The target was an actinomycete protein with a TIM-barrel domain of glycoside hydrolase family GH114, and the sequence used may cover only part of the full protein. Its site consisted mostly of loops, with a few residues from the strands, and mixed acidic side chains with prolines, glycines and other nonpolar surface. The binder was a nanobody of 113 residues. No design was made or assayed, so all structures and binding effects here are predictions.

Target sequence: MRVWTAVRRAAPAALLVLTACAGPAGTDPTHPAFPEDPAFDYQLGGAYPPPEGTAVVVRDAAADPAPGLFNVCYVNGFQTQPGERADWLAHRPELVLHDPAGDPVADENWPDELLLDTSTAQRRDRIAEVVGETVRGCARAGFDAVELDNLDSYLRSGGALTMADNLALATALIRIAHDSGLSVGQKNTADLGVRGRDEAGFDFAVVEECRRWDECDAYREAYGGRVIDIEYTDDWPEPAQACAGDGPATILRDRALVPAGEPGHFYRHC

Starting nanobody: EVQLVESGGGVVQPGGSLRLSCVASRINFGISIMAWYRQTPGNQRDWLATINRRGASLYADSVKGRFTVSRDNAKNTVYLQMNSLRPEDTALYYCRDLRFGYWGQGTLVTVSS

Co-folded model of the target and the binder:
């Protein structure tokens, strides 16, 4: 190879005009790098002015981004949003997972969230069209990234869905997000190891309770300092213990995620 | 325009039960955090209970074990189940949307024989 590039010769093809390769021609949109070990807040319950020094904020797709910060848009990628089940069942019932009795499969802990049927390429393409519109909406609203929640829905599918099925949908959604200039965060799903980064293309992780469950090392192996961890006060009677030891960027919140200024709101960053 | 409409208030004997409802319109209810408050004459509104989009709930100490908040996203409705009612529970009861801070008009609960 050096013989062809180090000397000026009539090399066939594509090296003409004395130009160094600027890289292949393409439309690889830039998406912002997720900050390393950021101060952050998790505001799914409603937008409010972030704590002083906050670099990253997570908000629902229906909320406005915080000016001047790195904004992560929450999107339910693998289950229906609360309050949307009737719309999915009325207009796209074949994209909802059904059990052998023909009933829609709900998340047992969140009965208003139905599992999406990621089991075939055709269904995944159609789900990506529907959910992808929300992802593009995040970009138009000025968010910098999306978080794709319920990536682990295959674990509650009774074997109807697999990790590979959900990674394939994640790959499609990440392509839409990256093409829109958005970074993409893996939500939970510690059993993926590095596959979320390497196969699907996730850029960072948003995780709940990784200190509580001793799972933080799995996420840091894949994403380094691009991990944000939300711990909850009902797990940690002594709040300082949630911050003990080396770990990712961590906040301690009330589990209800109420806005600042409301009763029961709790915020501490580690 | 956002509307929060409470109902289910009334007169009940001590030890009795009531279920309050709050129907929301023109908000994205499925992702909203909803709360219940009450107010007695001459006093500020007291927080009672909060429920988030996934059903995680918080309670004021004064009502823990007696009151239960729940939601039905298909009906855009939040509920307050009130058991073992006492005369001091007599108040005007409000629901509130915590995302934007909207208040309902209130429904009166009277606990007396």
């Amino acid at each position: 190879m050096r013989v062809w590039t180090a000397v000026r010769r009539a090399a066939p093809a594509a090296l003409l005009v004395l130009t160094a390769c600027a890289g292949p021609a393409g439309t690889d949109p830039t998406h912002p790098a997720f900050p390393e070990d950021p101060a952050f807040d998790y505001q799914l319950g409603g937008a409010y002015p972030p704590p002083e020094g906050t670099a990253v904020v997570v908000r629902d797709a229906a909320a406005d981004p915080a000016p001047g910060l790195f904004n992560v848009c929450y999107v339910n990628g693998f289950q229906t949003q609360p309050g949307e089940r009737a719309d999915w069942l009325a207009h796209r019932p074949e994209l909802v997972l059904h059990d052998p009795a023909g009933d829609p499969v709900a998340d047992e802990n969140w009965p208003d969230e139905l599992l999406l049927d990621t089991s075939t390429a055709q269904r995944r393409d159609r789900i990506a069209e529907v959910v992808g519109e929300t992802v593009r909406g995040c970009a138009r609203a000025g968010f910098d990234a999306v978080e794709l929640d319920n990536l682990d829905s295959y674990l509650r599918s009774g074997g109807a869905l697999t990790m590979a099925d959900n990674l394939a949908l994640a790959t499609a959604l990440i392509r839409i997000a990256h093409d829109s200039g958005l970074s993409v965060g893996q939500k939970n799903t510690a059993d993926l190891g590095v596959r979320g980064r390497d196969e699907a293309g996730f850029d960072f992780a948003v995780v709940e309770e990784c200190r509580r469950w001793d799972e933080c090392d799995a996420y840091r192996e894949a994403y380094g300092g691009r991990v944000i961890d939300i711990e909850y006060t009902d797990d940690w009677p002594e709040p300082a213990q949630a911050c003990a030891g080396d770990g990712p960027a961590t906040i301690l919140r009330d589990r209800a995620l109420v806005p600042a200024g409301e009763p029961g709101h709790f915020y501490r960053h580690c | 325009e956002v509307q929060l409409v409470e109902s289910g208030g009334g007169v009940v004997q001590p030890g009795g039960s009531l279920r309050l409802s709050c129907v929301a319109s023109r908000i994205n209810f499925g992702i909203s955090i909803m709360a219940w408050y009450r107010q007695t004459p001459g006093n500020q509104r007291d927080w009672l209970a909060t429920i988030n989009r996934r059903g995680a709930s918080l309670y004021a100490d004064s009502v823990k074990g007696r009151f239960t908040v729940s939601r039905d996203n298909a009906k855009n409705t939040v509920y307050l189940q009130m058991n073992s009612l006492r005369p001091e529970d007599t108040a005007l009861y409000y629901c509130r949307d915590l995302r934007f801070g909207y208040w309902g008009q209130g429904t009166l609960v009277t606990v007396s024989s």

Residues are numbered sequentially along each chain, without an antibody numbering scheme. In the starting model, the nanobody met the target with all three CDRs and with framework residues Tyr37, Trp47 and Asn73. Each trial changed the binder and was compared with the reference, meaning the best design up to that point, which at first was the starting nanobody.

Trial 1 introduced p.Arg54Leu/p.Leu58Ala in CDR2. Arg54 had lain against the target's Trp110 and formed salt bridges with its Glu113 and Asp149, while Leu58 had rested on target Ala256. Computed binding went down sharply, and the reference stayed. The variant could not be placed reliably on the target. Leucine cannot pair with carboxylates and alanine has little reach, so either loss could have been responsible.

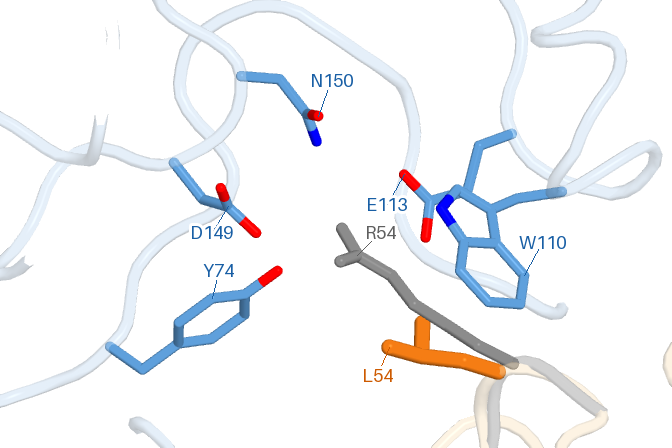
Binder p.Arg54Leu on the reference pose near target Trp110, Glu113 and Asp149, with the old side chain gray, the new one orange and target residues blue. These views use one predicted model apiece and draw its polar contacts as dashes; only those that persist from model to model count as bonds in the text.

Trial 2 combined p.Asn52Met/p.Arg54Asn, again altering the arginine that reached the target's Trp110 and its acidic neighbors. Asn52 had touched target Ala256 and hydrogen-bonded to the backbone there and at Arg255. Predicted binding was greatly reduced, with no dependable binding geometry. Methionine lacks the amide that made those hydrogen bonds, and asparagine at 54 is short and neutral, so two polar anchors were probably lost together.

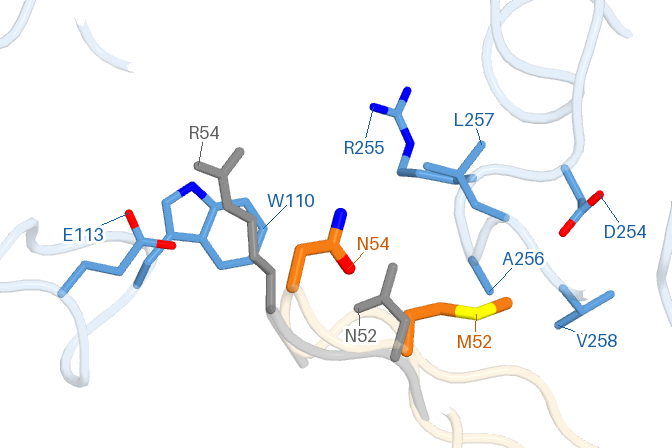
Binder p.Asn52Met/p.Arg54Asn on the reference pose, with target Trp110, Glu113, Arg255 and Ala256.

In trial 3, p.Arg53Ser/p.Leu98Tyr changed CDR2 and CDR3. Arg53 had made a salt bridge with the target's Asp60 and a hydrogen bond to its Leu44 backbone, and Leu98 had leaned on target Glu262. The pair was expected to hurt binding and was dropped. Its placement was uncertain, leaving the tyrosine's contacts unknown. Serine has neither the charge nor the length of arginine, which was a plausible cause.

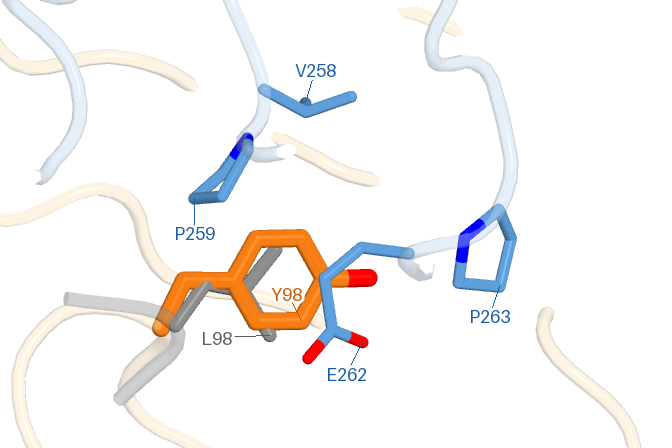
Binder p.Leu98Tyr beside target Val258, Pro259, Glu262 and Pro263.

Trial 4 replaced two glycines through p.Gly30Val/p.Gly55Val. Gly30 in CDR1 had only grazed the target's Pro82 and Gly83, and Gly55 in CDR2 had brushed its Trp110. A large fall in computed binding followed, and the model settled on no clear arrangement. Such faint contacts did not explain the loss. Glycine permits tight approaches and backbone angles that branched valine tolerates poorly, so crowding or a distorted loop was possible.

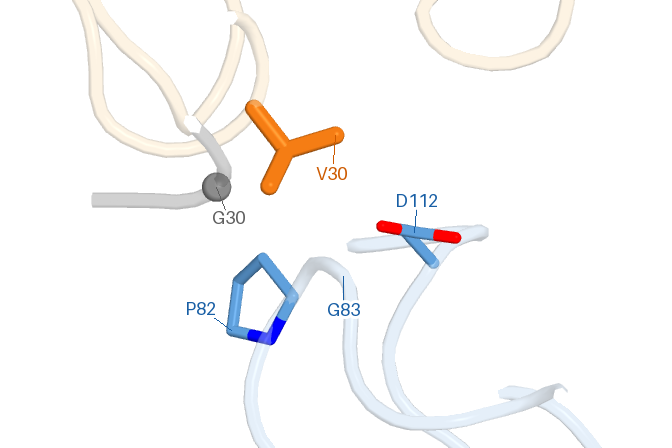
Binder p.Gly30Val near target Pro82, Gly83 and Asp112.

Trial 5 tested p.Ile31Phe/p.Leu98Tyr. Ile31 in CDR1 had been in marginal contact with the target's Asp60, Ala62 and Gln81, and Leu98 had lain against its Glu262. Predicted binding was reduced, and neither substitution was kept. No trustworthy complex emerged. A rigid phenyl ring may have fitted badly in the partly polar surroundings of position 31, but its effect could not be separated from the tyrosine's.

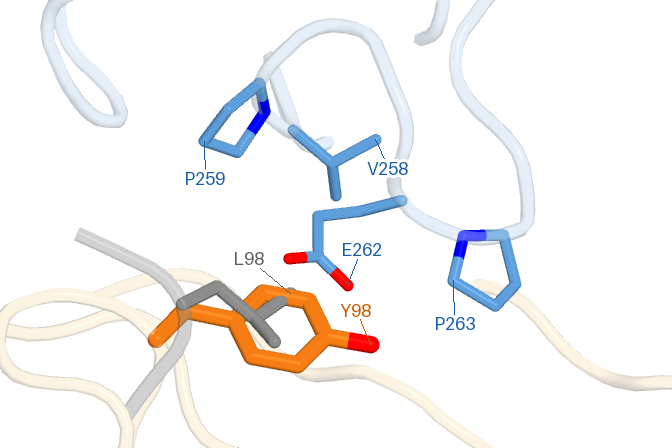
Binder p.Leu98Tyr with the target loop residues Val258, Pro259, Glu262 and Pro263.

With p.Arg53Ile/p.Arg54Asn, trial 6 exchanged both neighboring CDR2 arginines. The first had engaged the target's Leu44 and Asp60, and the second its Trp110, Glu113 and Asp149. This was expected to hurt binding severely, and the variant's position on the target was unresolved. Neither replacement can form a salt bridge, so the loop had probably lost its electrostatic match to the acidic part of the site.

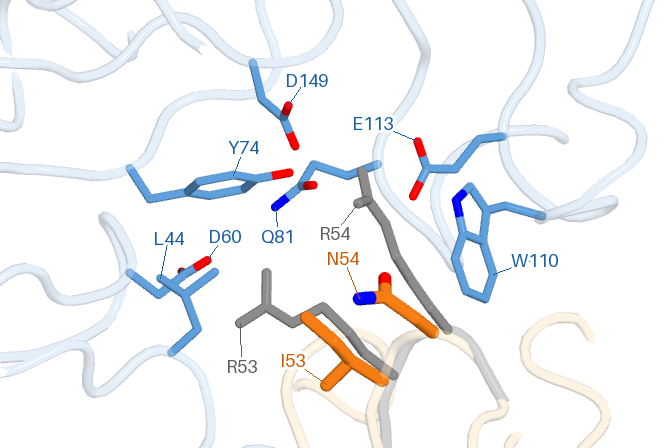
Binder p.Arg53Ile/p.Arg54Asn on the reference pose, with target Leu44, Asp60, Trp110, Glu113 and Asp149.

Trial 7 carried p.Gly30Arg/p.Ala56Gly. Gly30 had skimmed the target's Pro82 and Gly83, and Ala56 in CDR2 had only just reached its Arg255 and Ala256. Computed binding dropped steeply, again without a reliable model of the complex. Arginine may have been too bulky for position 30, while glycine at 56 removed a methyl group and could have loosened CDR2.

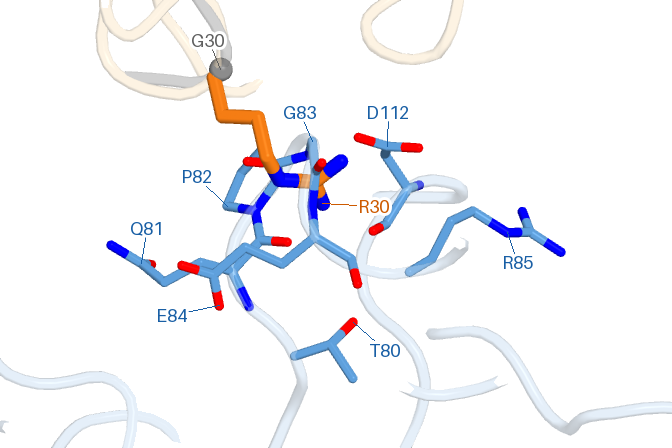
Binder p.Gly30Arg on the reference pose, near target Gln81, Pro82, Gly83 and Asp112.

Trial 8 made two nonpolar residues polar with p.Ile31Thr/p.Leu98Asn. Ile31 had lightly touched the target's Asp60, Ala62 and Gln81, and Leu98 its Glu262 more firmly. The variant showed much weaker predicted binding and no well-defined placement. Polar groups are costly to remove from water unless they find partners, and these smaller side chains may have given up contact surface without gaining any.

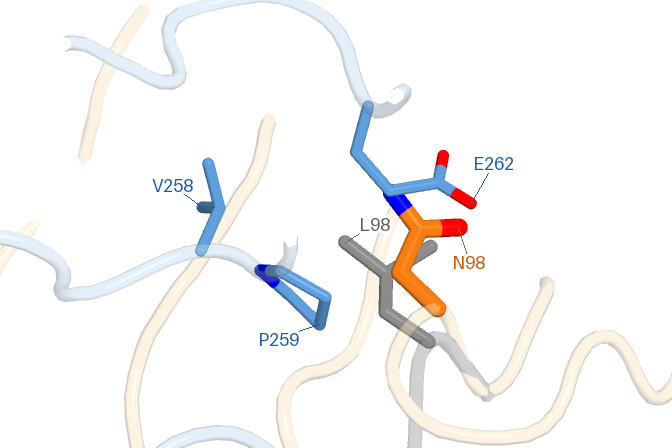
Binder p.Leu98Asn on the reference pose, beside target Val258, Pro259 and Glu262.

Both substitutions of trial 9, p.Gly30Asp/p.Ile33Met, lay in CDR1. Gly30 had sat at the edge of the target's Pro82 and Gly83, while Ile33 had contacted its Gly45 and Val258. Predicted binding was heavily reduced, so the starting nanobody remained the reference. With no credible complex to inspect, the cause was open. Aspartate brought negative charge toward an acidic site, and flexible methionine may have fitted less well than a branched side chain.

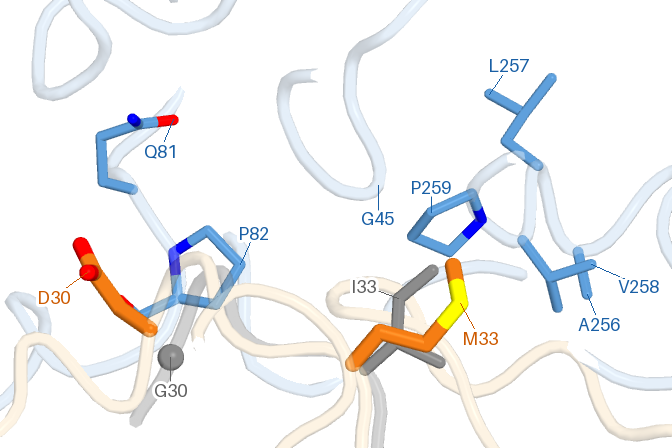
Binder p.Gly30Asp/p.Ile33Met with target Gly45, Gln81, Pro82 and Val258.

Trial 10 paired p.Ile33Val/p.Arg99Thr. Ile33 had bridged the target's Gly45 and Val258, whereas Arg99 in CDR3 had made only glancing contact with its Gly45, Gly46, Ala62 and Ala63. Computed binding went up substantially, and this variant became the reference. Val33 kept the contact with target Gly45 but lost Val258. Thr99 settled against Gly45 and hydrogen-bonded to its backbone. Glycine leaves the main chain exposed, so a short hydroxyl-bearing residue probably suited this spot better than a long arginine with no salt bridge. The valine's share of the gain was not isolated.

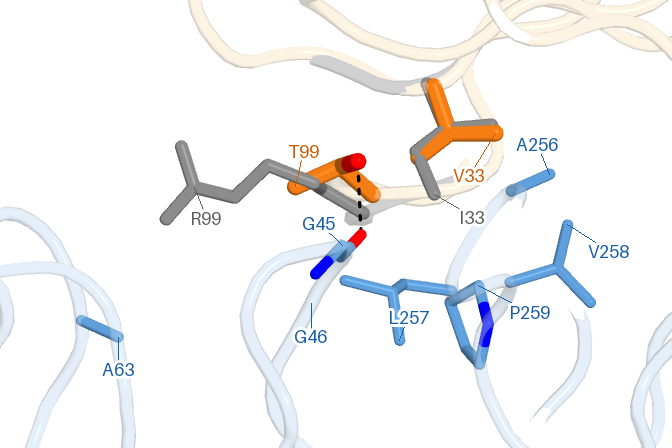
Binder p.Ile33Val/p.Arg99Thr with target Gly45, Gly46, Ala63 and Val258.

Trial 11 applied p.Arg53Asn/p.Leu98Ile to that design. Arg53 had retained its bonds to the target's Leu44 and Asp60 and also touched its Pro82, while Leu98 still met its Glu262. The combination was expected to hurt binding and was set aside. Asn53 lost both the salt bridge and the backbone hydrogen bond, and merely brushed Pro82. Ile98 reached target Pro259 as well as Glu262, and binder Asn73 gained contact with Pro82. The added packing apparently did not repay the loss of the arginine's polar interactions.

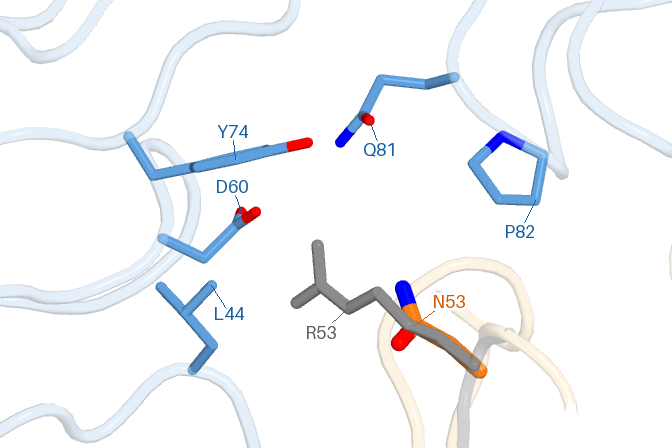
Binder p.Arg53Asn near target Leu44, Asp60, Gln81 and Pro82.

In trial 12 the substitutions were p.Thr50Gly/p.Leu98Phe. Thr50 in CDR2 had made slight contact with the target's Val258, and Leu98 had rested on its Glu262. Computed binding went down by a wide margin, leaving the reference in place. Gly50 had no persistent target contact, although Phe98 spread across target Val258, Pro259, Glu262 and Pro263. The contacts alone did not account for the result. Removing the threonine may have left a cavity or weakened the support for CDR2, though the phenylalanine could not be cleared of blame.

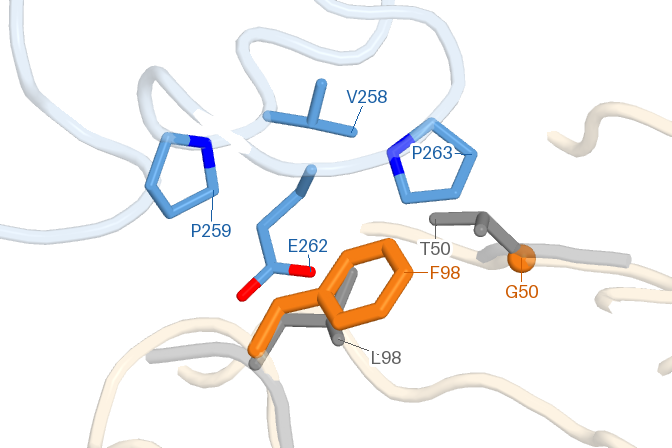
Binder p.Thr50Gly/p.Leu98Phe with target Val258, Pro259, Glu262 and Pro263.

Trial 13 added opposite charges with p.Gly30Glu/p.Leu98Lys. Gly30 had remained on the fringe of the target's Pro82 and Gly83, and Leu98 against its Glu262. Predicted binding fell far below that of the reference, and the complex could not be modelled with confidence. Lysine might have paired with Glu262, but binder Arg96 already served that role. Every replacement for Gly30, whether nonpolar, basic or acidic, had accompanied a large loss, suggesting a need for glycine's size or flexibility, although none was tested alone.

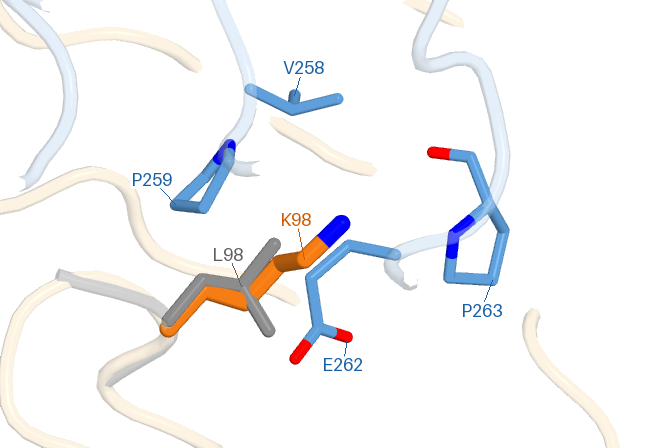
Binder p.Leu98Lys on the reference pose, beside target Val258, Pro259, Glu262 and Pro263.

Trial 14 brought together p.Ala56Ile/p.Leu98Tyr. In the reference, Ala56 had contacted the target's Arg255, and Leu98 its Glu262. Predicted binding was greatly improved, and both substitutions passed into the new reference. Ile56 touched target Trp110, Arg255 and Ala256, while Tyr98 covered target Val258, Pro259 and Glu262. Both probably buried more nonpolar surface, with the polar anchors left intact. The same tyrosine had appeared in the losses of trials 3 and 5, so those may have stemmed from its partner substitutions or the earlier background. Alternatively, Ile56 may have supplied much of this gain.

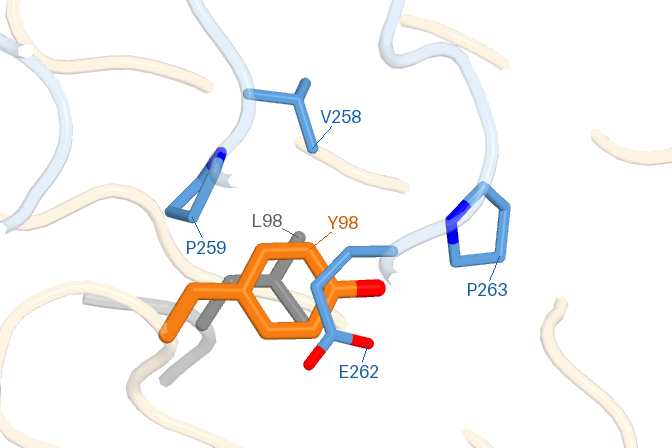
Binder p.Leu98Tyr against target Val258, Pro259, Glu262 and Pro263.

Trial 15 restored two starting residues through p.Val33Ile/p.Tyr98Leu. Val33 had touched the target's Gly45, and Tyr98 its Val258, Pro259 and Glu262. Computed binding went down, and the reference was retained. Ile33 regained target Val258, but Leu98 contacted only Glu262. Since binder Ile56 and Thr99 were still present, Val33 and Tyr98 were favored as a pair, perhaps because the ring covered this loop more fully than isoleucine and leucine did together.

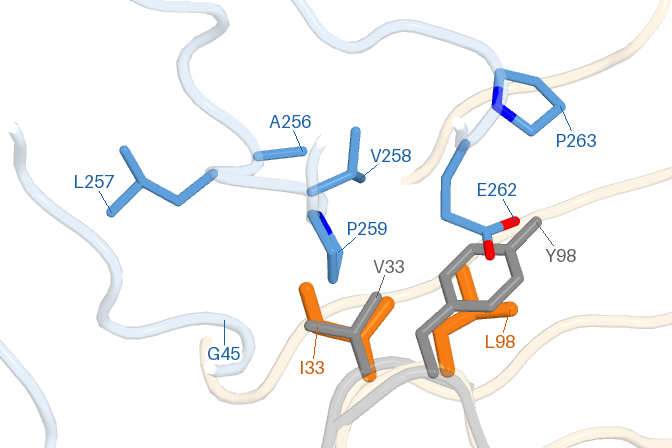
Binder p.Val33Ile/p.Tyr98Leu with target Gly45, Val258, Pro259 and Glu262.

The best design overall was that of trial 14, carrying p.Ile33Val/p.Ala56Ile/p.Leu98Tyr/p.Arg99Thr relative to the start. Its predicted binding was far stronger than the starting nanobody's, and its interface was modelled with confidence.

Final nanobody: EVQLVESGGGVVQPGGSLRLSCVASRINFGISVMAWYRQTPGNQRDWLATINRRGISLYADSVKGRFTVSRDNAKNTVYLQMNSLRPEDTALYYCRDYTFGYWGQGTLVTVSS

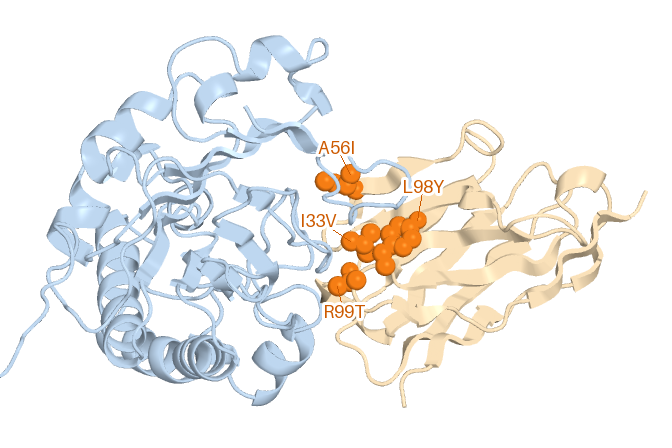
The final complex, with the target pale blue, the binder pale orange and side chains that differ from the start as orange spheres.

The predictions favored a binder with long, positively charged side chains at 53 and 54, where Arg53 paired with target Asp60 and Arg54 with target Glu113 and Asp149 beside Trp110. Binder Arg96 likewise paired with target Glu262, and Asn73 hydrogen-bonded to target Asp112, though neither was varied. Exposed target backbone was matched by short polar residues, Asn52 at Ala256 and Thr99 at Gly45. Around these anchors, the favored packing came from small, branched Val33 over target Gly45, larger Ile56 between target Trp110 and Arg255, and aromatic Tyr98 along target Val258, Pro259 and Glu262. Binder Ile31, Trp47 and Leu58 added contacts with target Asp60, Pro263 and Ala256, respectively.

The predictions argued against neutral replacements for either CDR2 arginine, any of the side chains tried at 30, and asparagine or lysine at 98. They also gave reason for caution in altering Ile31, Thr50 and Gly55, despite their faint initial contacts. Because substitutions always came in pairs, these preferences were better supported as combinations than as rules for single positions.